# Substitutions in a minibinder against muconolactone Delta-isomerase

The target is muconolactone Delta-isomerase from *Acinetobacter baylyi*.

Target sequence: MLFQVRMDVHLPVSMPTDQANQIKSVEKAYSQELQRQGKWRHIWRITGQYSNISIFDVESNEELHTILQGLPLYPYMKIEVMALNRHPSSVRDDDS

Starting binder sequence: SVAPLRMIVKIQLAALRELLREEADSPEAEKEIEEMLEMADNASLGALEAMKEAAREALLEIANGGNIEEVIEKAYERFKEIVKNGGAAHQ

The predicted pose of the binder on its target:
């Protein structure tokens, strides 16, 4: 099942840089392994913002929710989820 | 479903292993992660739910500045308790 996910990240201005970098380091390790395993199919920077648009390929809403709750940055995120279907005009295999 | 949950636990453990390799040369912690991966491969659904929470907490502890080897050992002890409490899959 495909989901588009928008994640807007707002770290507190008062957070020490070392703390922020440690959280981001763990986030990177977790997200990269999800990408290698095909769960996190695409991730794009939203230009000018600490935000991304991503495509997830998971088996259920519950799996997606579990993945998102496991992100170290989750407490600092505003998350928007849009479930996707293959469009009948699609020609690409990876649009499924 | 058991297979998606098992995969999430294994992804969390692979992330722990990557973080370990970036920060330390610890054959003991590497072995603990490999044993946790084996426990997850044999775990029941209930055990996998508990293992997922333990692995999530380990990643968060490291994110909050915890010592990676100590966090991995703590997670390993939790996995052993989950298995001891009847978390292994019946075949």
């Amino acid at each position: 099942m495909l989901f588009q996910v928008r994640m807007d990240v707002h770290l507190p201005v008062s957070m020490p840089t070392d703390q922020a970098n440690q959280i981001k380091s763990v986030e990177k390790a977790y997200s990269q392994e999800l990408q290698r395993q095909g769960k996190w199919r695409h991730i794009w920077r939203i230009t000018g913002q600490y935000s991304n648009i991503s495509i997830f390929d998971v088996e259920s809403n519950e799996e997606l929710h579990t993945i998102l709750q496991g992100l170290p940055l989750y407490p600092y995120m505003k998350i928007e989820v849009m479930a996707l279907n293959r469009h009948p005009s699609s020609v690409r295999d990876d649009d499924s | 479903s058991v297979a998606p949950l098992r995969m999430i636990v294994k992804i969390q453990l692979a992330a722990l292993r990557e973080l370990l390799r970036e920060e330390a040369d610890s054959p003991e912690a590497e072995k603990e992660i490999e044993e946790m991966l084996e426990m997850a491969d044999n775990a029941s659904l209930g055990a996998l739910e508990a293992m997922k929470e333990a692995a999530r907490e380990a990643l968060l502890e490291i994110a909050n500045g915890g010592n990676i080897e100590e966090v991995i050992e703590k997670a390993y002890e939790r996995f052993k308790e989950i298995v001891k409490n009847g978390g292994a899959a019946h075949q």

All structures and outcomes described here are computed predictions, unverified by experiment.

## Ala15Tyr/Ala63Gly

Ala15Tyr/Ala63Gly in the binder is predicted to weaken binding greatly relative to the starting design, the initial reference. Binder Ala15 originally rests against target Ala29 and Tyr30, and binder Ala63 against target Ile23 and Val26. The variant cannot be placed reliably. Tyrosine may crowd the interface and glycine may loosen its helix, but the effects cannot be separated.

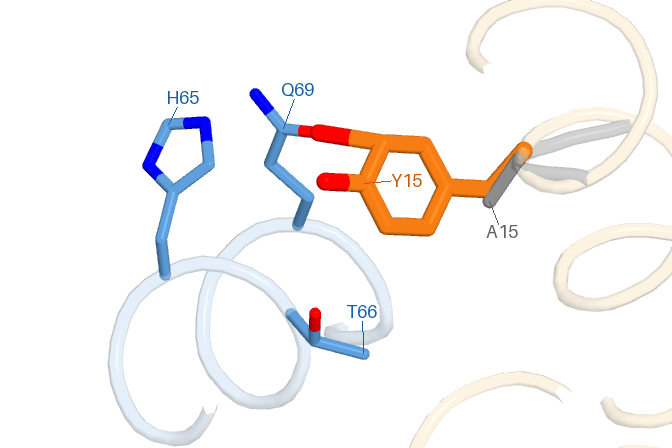
Ala15Tyr near target His65, Thr66 and Gln69, with the old binder overlaid on the new pose (old side chain gray, new orange, target residues blue). These views use one predicted model apiece and draw its polar contacts as dashes; only those that persist from model to model count as bonds in the text.

## Leu19Val

Compared with the reference, Leu19Val is judged equivalent in predicted binding. In the binder's first helix, leucine touches target Val26 and Ala29, whereas the shorter valine reaches only Val26, apparently at little cost. The reference is unchanged.

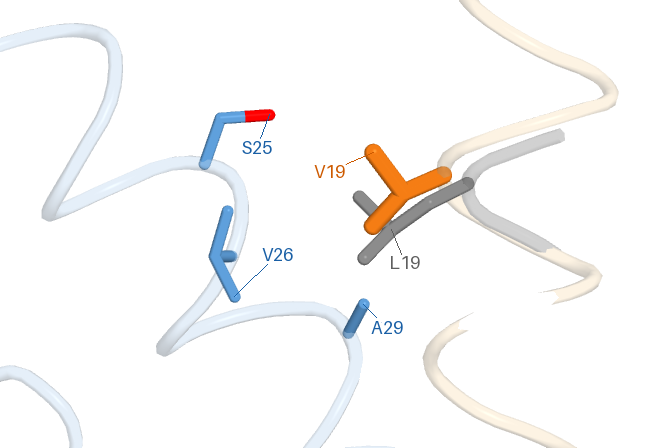
Leu19Val beside target Ser25, Val26 and Ala29.

## Pro4Ser/Asn64Met

Pro4Ser/Asn64Met helps modelled binding, and this variant becomes the reference. Early in the binder's first helix, Pro4 lay against target Glu59, while serine hydrogen-bonds to target Glu63. Binder Ser1 also gains a hydrogen bond to target Glu59. In the third helix, methionine adds a hydrophobic contact with target Ile23, where asparagine had no stable partner. Either substitution could account for the gain.

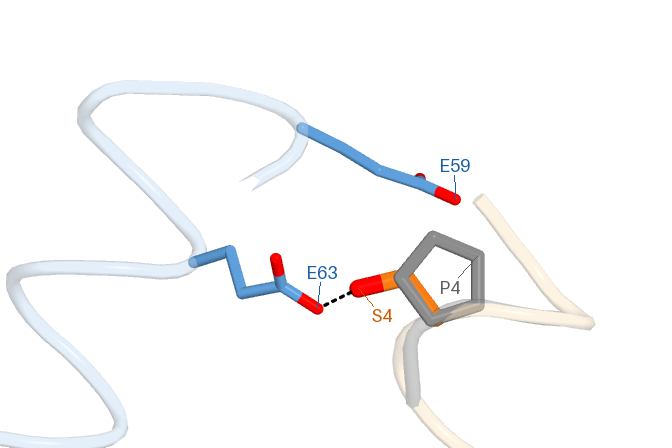
Pro4Ser beside target Glu59 and Glu63.

## Leu19Phe

For predicted binding, Leu19Phe is strongly detrimental. Leucine fits against target Val26 and Ala29, but phenylalanine yields no dependable complex. Since valine is tolerated, the aromatic ring is probably too bulky for this site.

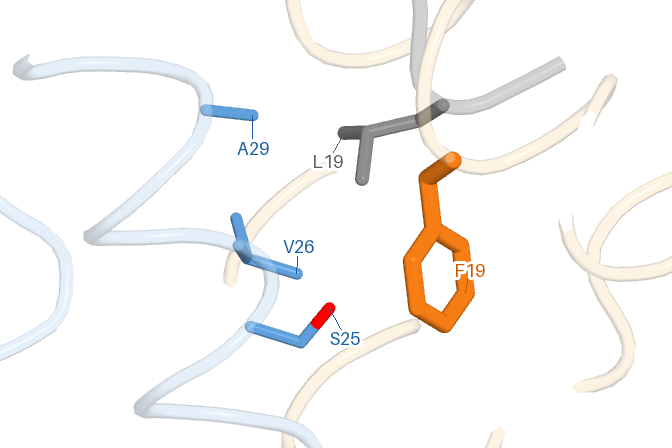
Leu19Phe with target Ser25, Val26 and Ala29.

## Ser1Lys/Ser4Asn

Ser1Lys/Ser4Asn is expected to lose much of the reference's affinity. The serines' hydrogen bonds to target Glu59 and Glu63 disappear: lysine finds no lasting partner, and asparagine only rests against target Glu59. Binder Met64 also leaves target Ile23. Short hydroxyl groups may suit this acidic patch better than longer side chains, even a positively charged one.

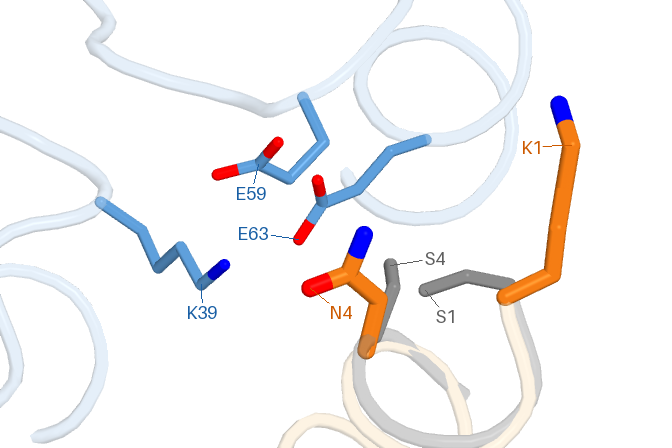
Ser1Lys/Ser4Asn with target Lys39, Glu59 and Glu63.

## Met7Ser/Ile62Val

All told, Met7Ser/Ile62Val binds more strongly in the model and becomes the reference. Binder position 7 trades contact with target Gln37 for a hydrogen bond to target Lys39, a loop residue that binder Ile11 now also touches. In the third helix, valine retains isoleucine's backbone hydrogen bond to target Gln22 and its contact with target Val26. The new contacts lie around position 7, but neither substitution is tested alone.

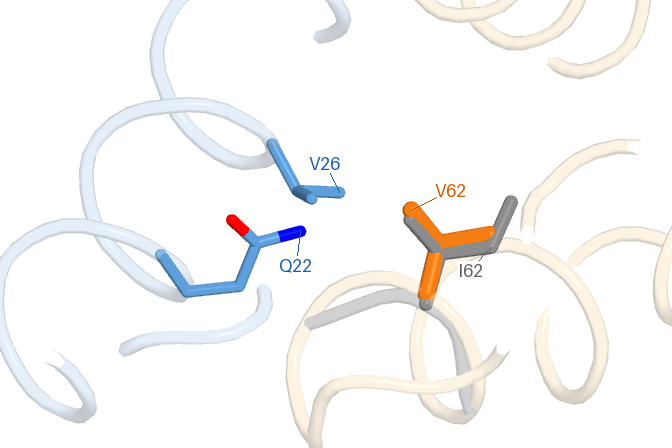
Ile62Val beside target Gln22 and Val26.

## Ala14Asn/Glu22His

Ala14Asn/Glu22His leaves predicted binding about as it is and is not retained. In the first helix, asparagine touches target Glu33 as alanine did, while histidine gives up glutamate's marginal contact with target Ser25. Binder Ser7 loses its hydrogen bond to target Lys39 without evident penalty.

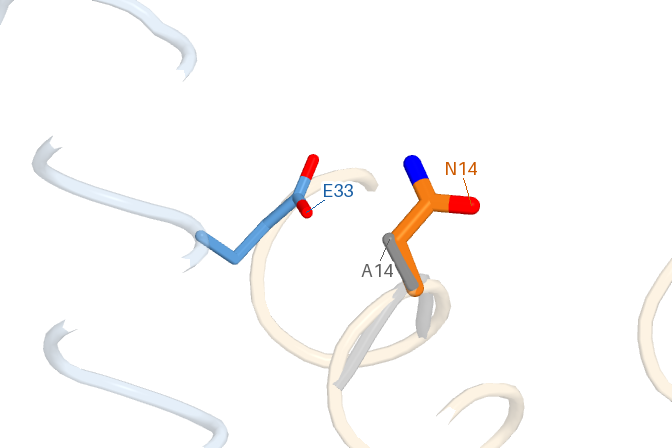
Ala14Asn beside target Glu33.

## Lys52Ser/Val62Asn

Against the reference, the computed binding of Lys52Ser/Val62Asn is worse. Serine, probably too short, loses lysine's contact with target Thr66. Asparagine adds a hydrogen bond to target Gln22 but abandons target Val26. Binder Ile8 and Ala15 also lose target Ile67 and Tyr30, respectively. New polar contacts seemingly fail to compensate for the lost packing.

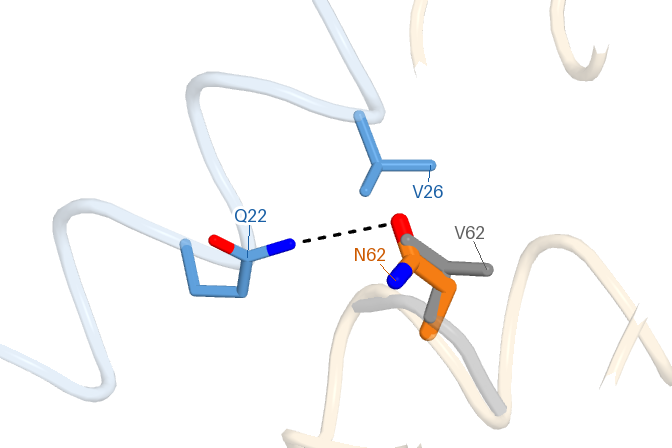
Val62Asn with target Gln22 and Val26.

## Ser1Lys/Val62Tyr

Ser1Lys/Val62Tyr hurts predicted binding. Lysine exchanges serine's hydrogen bonds to target Glu59 for a salt bridge with target Glu62. Tyrosine keeps valine's contacts and additionally leans on target Gln22. The cost may come from the lost hydrogen bonds or from accommodating the ring.

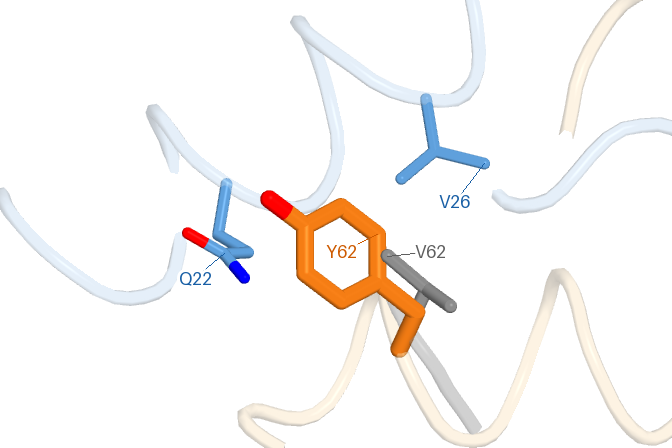
Val62Tyr with target Gln22 and Val26.

## Glu23Gln/Glu32Met

As far as modelled binding goes, Glu23Gln/Glu32Met is neutral, and the reference stands. Binder position 23 only grazes target Gln22 with either side chain, and position 32, in the binder's second helix, has no consistent target contact before or after.

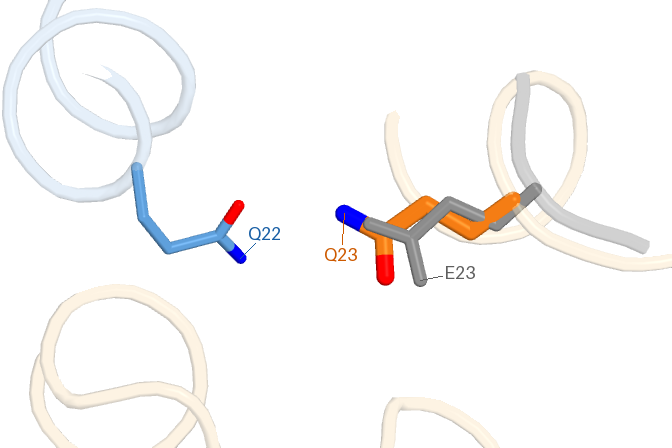
Glu23Gln near target Gln22.

## Ala63His

Ala63His is predicted to lose affinity sharply. In the reference, this third-helix alanine nestles among target Ile23, Val26 and Pro72; with histidine, no reliable binding arrangement emerges. The nonpolar niche probably has room for a methyl group but not a polar ring.

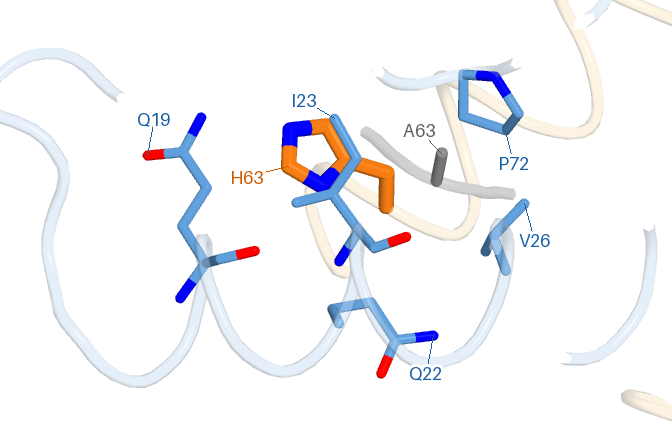
Ala63His with target Gln19, Gln22, Ile23, Val26 and Pro72.

## Leu19Val in the current reference

Assessed against the current reference, Leu19Val is again equivalent in predicted binding and is not adopted. Valine keeps target Val26 and loses target Ala29. As in the earlier background, binder Glu23 gains a hydrogen bond to target Gln22, which may offset the loss.

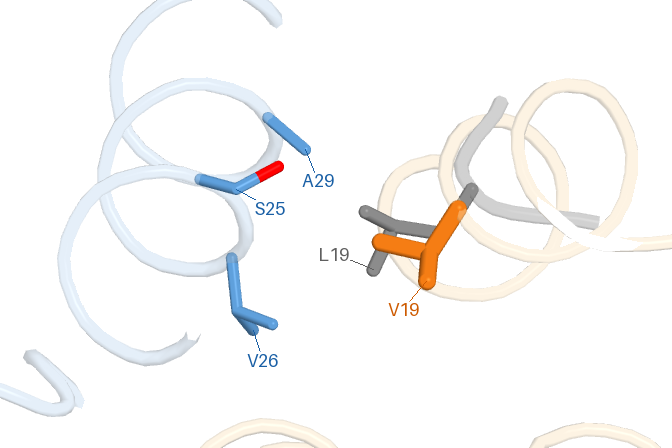
Leu19Val with target Ser25, Val26 and Ala29.

## Val62Leu

Val62Leu is neutral for computed binding, so valine stays. Leucine loses contact with target Val26 but preserves the backbone hydrogen bond to target Gln22. This suggests some latitude among aliphatic side chains here.

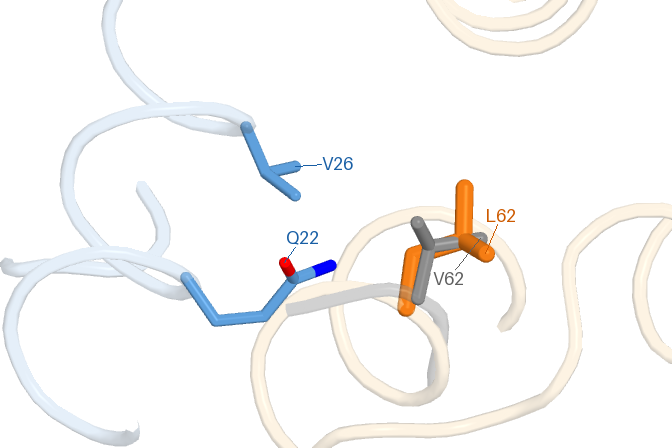
Val62Leu with target Gln22 and Val26.

## Ala47Met

In terms of predicted binding, Ala47Met is neutral and is not carried forward. Neither side chain at this third-helix position steadily engages the target. Binder Met64 loses its contact with target Ile23, apparently without consequence.

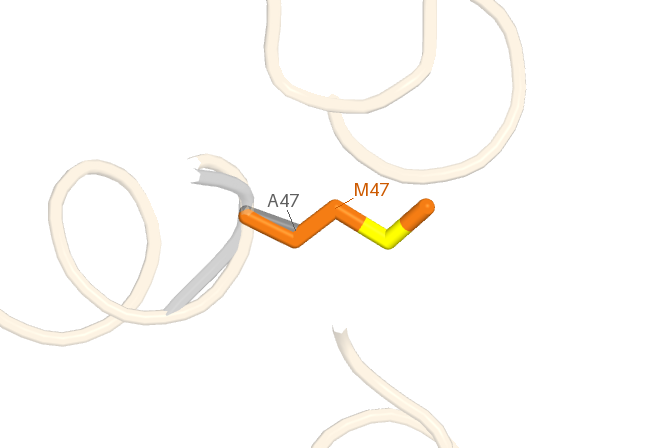
Ala47Met, with no target residue close enough to be drawn.

## Ile11His/Ala63Leu

Ile11His/Ala63Leu is expected to suffer a large loss of affinity, and its position on the target is uncertain. Binder Ile11 normally sits among target Tyr30, Glu33, Leu34, Gln37 and Lys39, where a polar ring may fit poorly. Leucine may also overfill alanine's niche at target Ile23, Val26 and Pro72, so the loss cannot be assigned to either substitution.

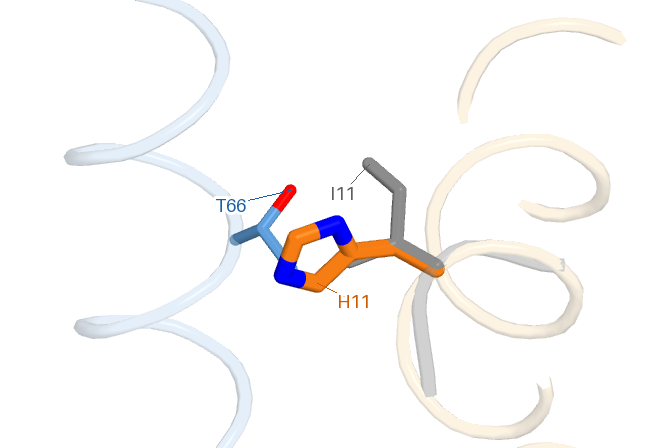
Ile11His near target Thr66, with the old binder overlaid on the new pose.

## Ser7Tyr/Leu59Trp

Overall, Ser7Tyr/Leu59Trp binds far more weakly in the model, with no well-defined complex. In the reference, binder Ser7 hydrogen-bonds to target Lys39, and binder Leu59 lies against target Val26 and Tyr30. Either large aromatic replacement could hold the facing helices apart.

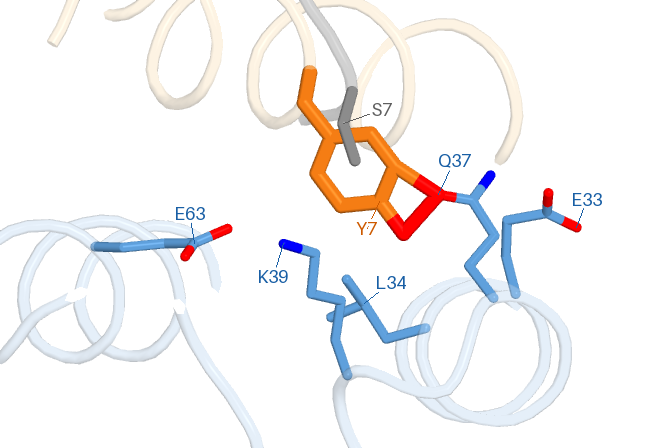
Ser7Tyr with target Glu33, Leu34, Gln37, Lys39 and Glu63.

## Leu19Glu/Val62Gln

Leu19Glu/Val62Gln greatly weakens predicted binding, and the variant cannot be positioned with confidence. Both original side chains cover target Val26, and leucine also meets target Ala29. Burying a charge or an amide against this nonpolar surface is probably unfavorable.

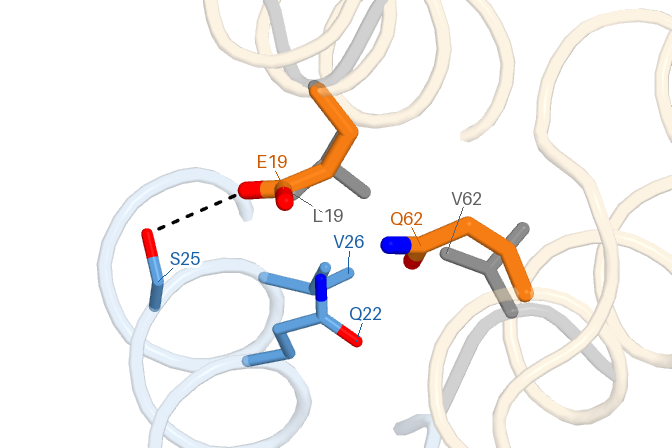
Leu19Glu/Val62Gln near target Gln22, Ser25 and Val26, with the old binder overlaid on the new pose.

## Lys52Trp

Relative to the reference, Lys52Trp is judged better in predicted binding and is retained. Lysine in the binder's third helix touches target Thr66, whereas tryptophan spans target Thr66 and Gln69. The broad ring plausibly covers more of this target helix, consistent with the contact lost in the variant carrying serine here.

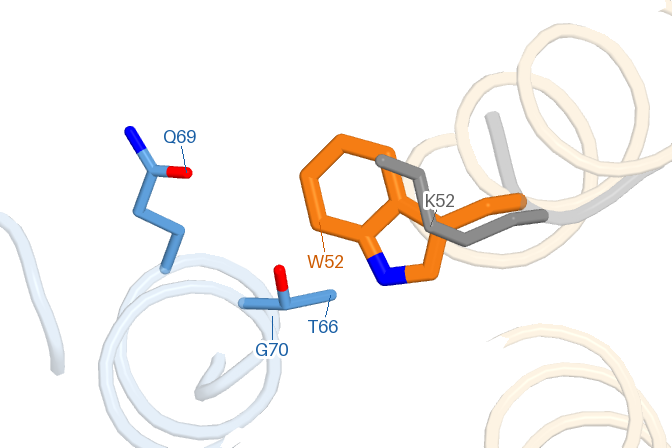
Lys52Trp beside target Thr66, Gln69 and Gly70.

## Pro4Ser/Met7Ser/Lys52Trp/Ile62Val/Asn64Met

The best design overall combines these five substitutions. Its interface is confidently modelled, and its predicted binding is far better than that of the starting design.

Final binder sequence: SVASLRSIVKIQLAALRELLREEADSPEAEKEIEEMLEMADNASLGALEAMWEAAREALLEVAMGGNIEEVIEKAYERFKEIVKNGGAAHQ

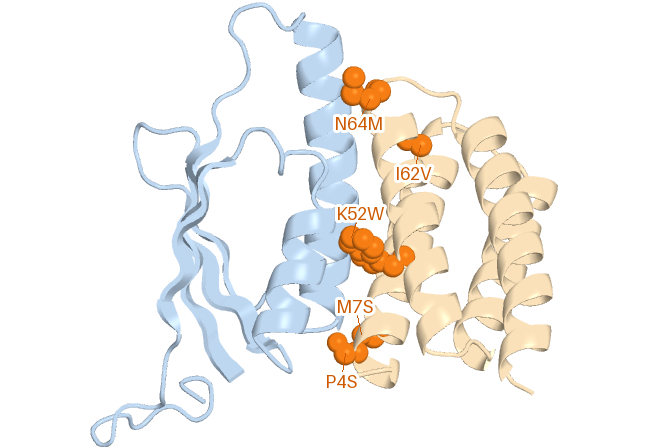
The final complex, with the target pale blue, the binder pale orange and side chains that differ from the start as orange spheres.

## What the predictions favor

The predictions favor compact, nonpolar side chains on the binder's first and third helices. Binder Ile11, Ala15, Leu19, Leu59, Val62 and Ala63 line the target helix bearing Val26, Tyr30 and Leu34, and the backbone at binder position 62 hydrogen-bonds to target Gln22. Binder Ile8 and Trp52 cover the region around target Thr66, with position 52 being the one site where added bulk alone improves predicted binding.

Around this core, the favored design is polar. Binder serines 1, 4 and 7 hydrogen-bond to target Glu59, Glu63 and Lys39, respectively, although the last bond appears dispensable. Binder Glu18 forms a salt bridge with target Arg36.

The clearest things to avoid are phenylalanine at binder position 19, where leucine or valine serves, and histidine at position 63, where alanine is preferred. Paired substitutions argue more tentatively against replacing the serines at binder positions 1 and 4, placing large rings at 7, 11, 15, 59 or 62, or turning polar side chains toward target Val26.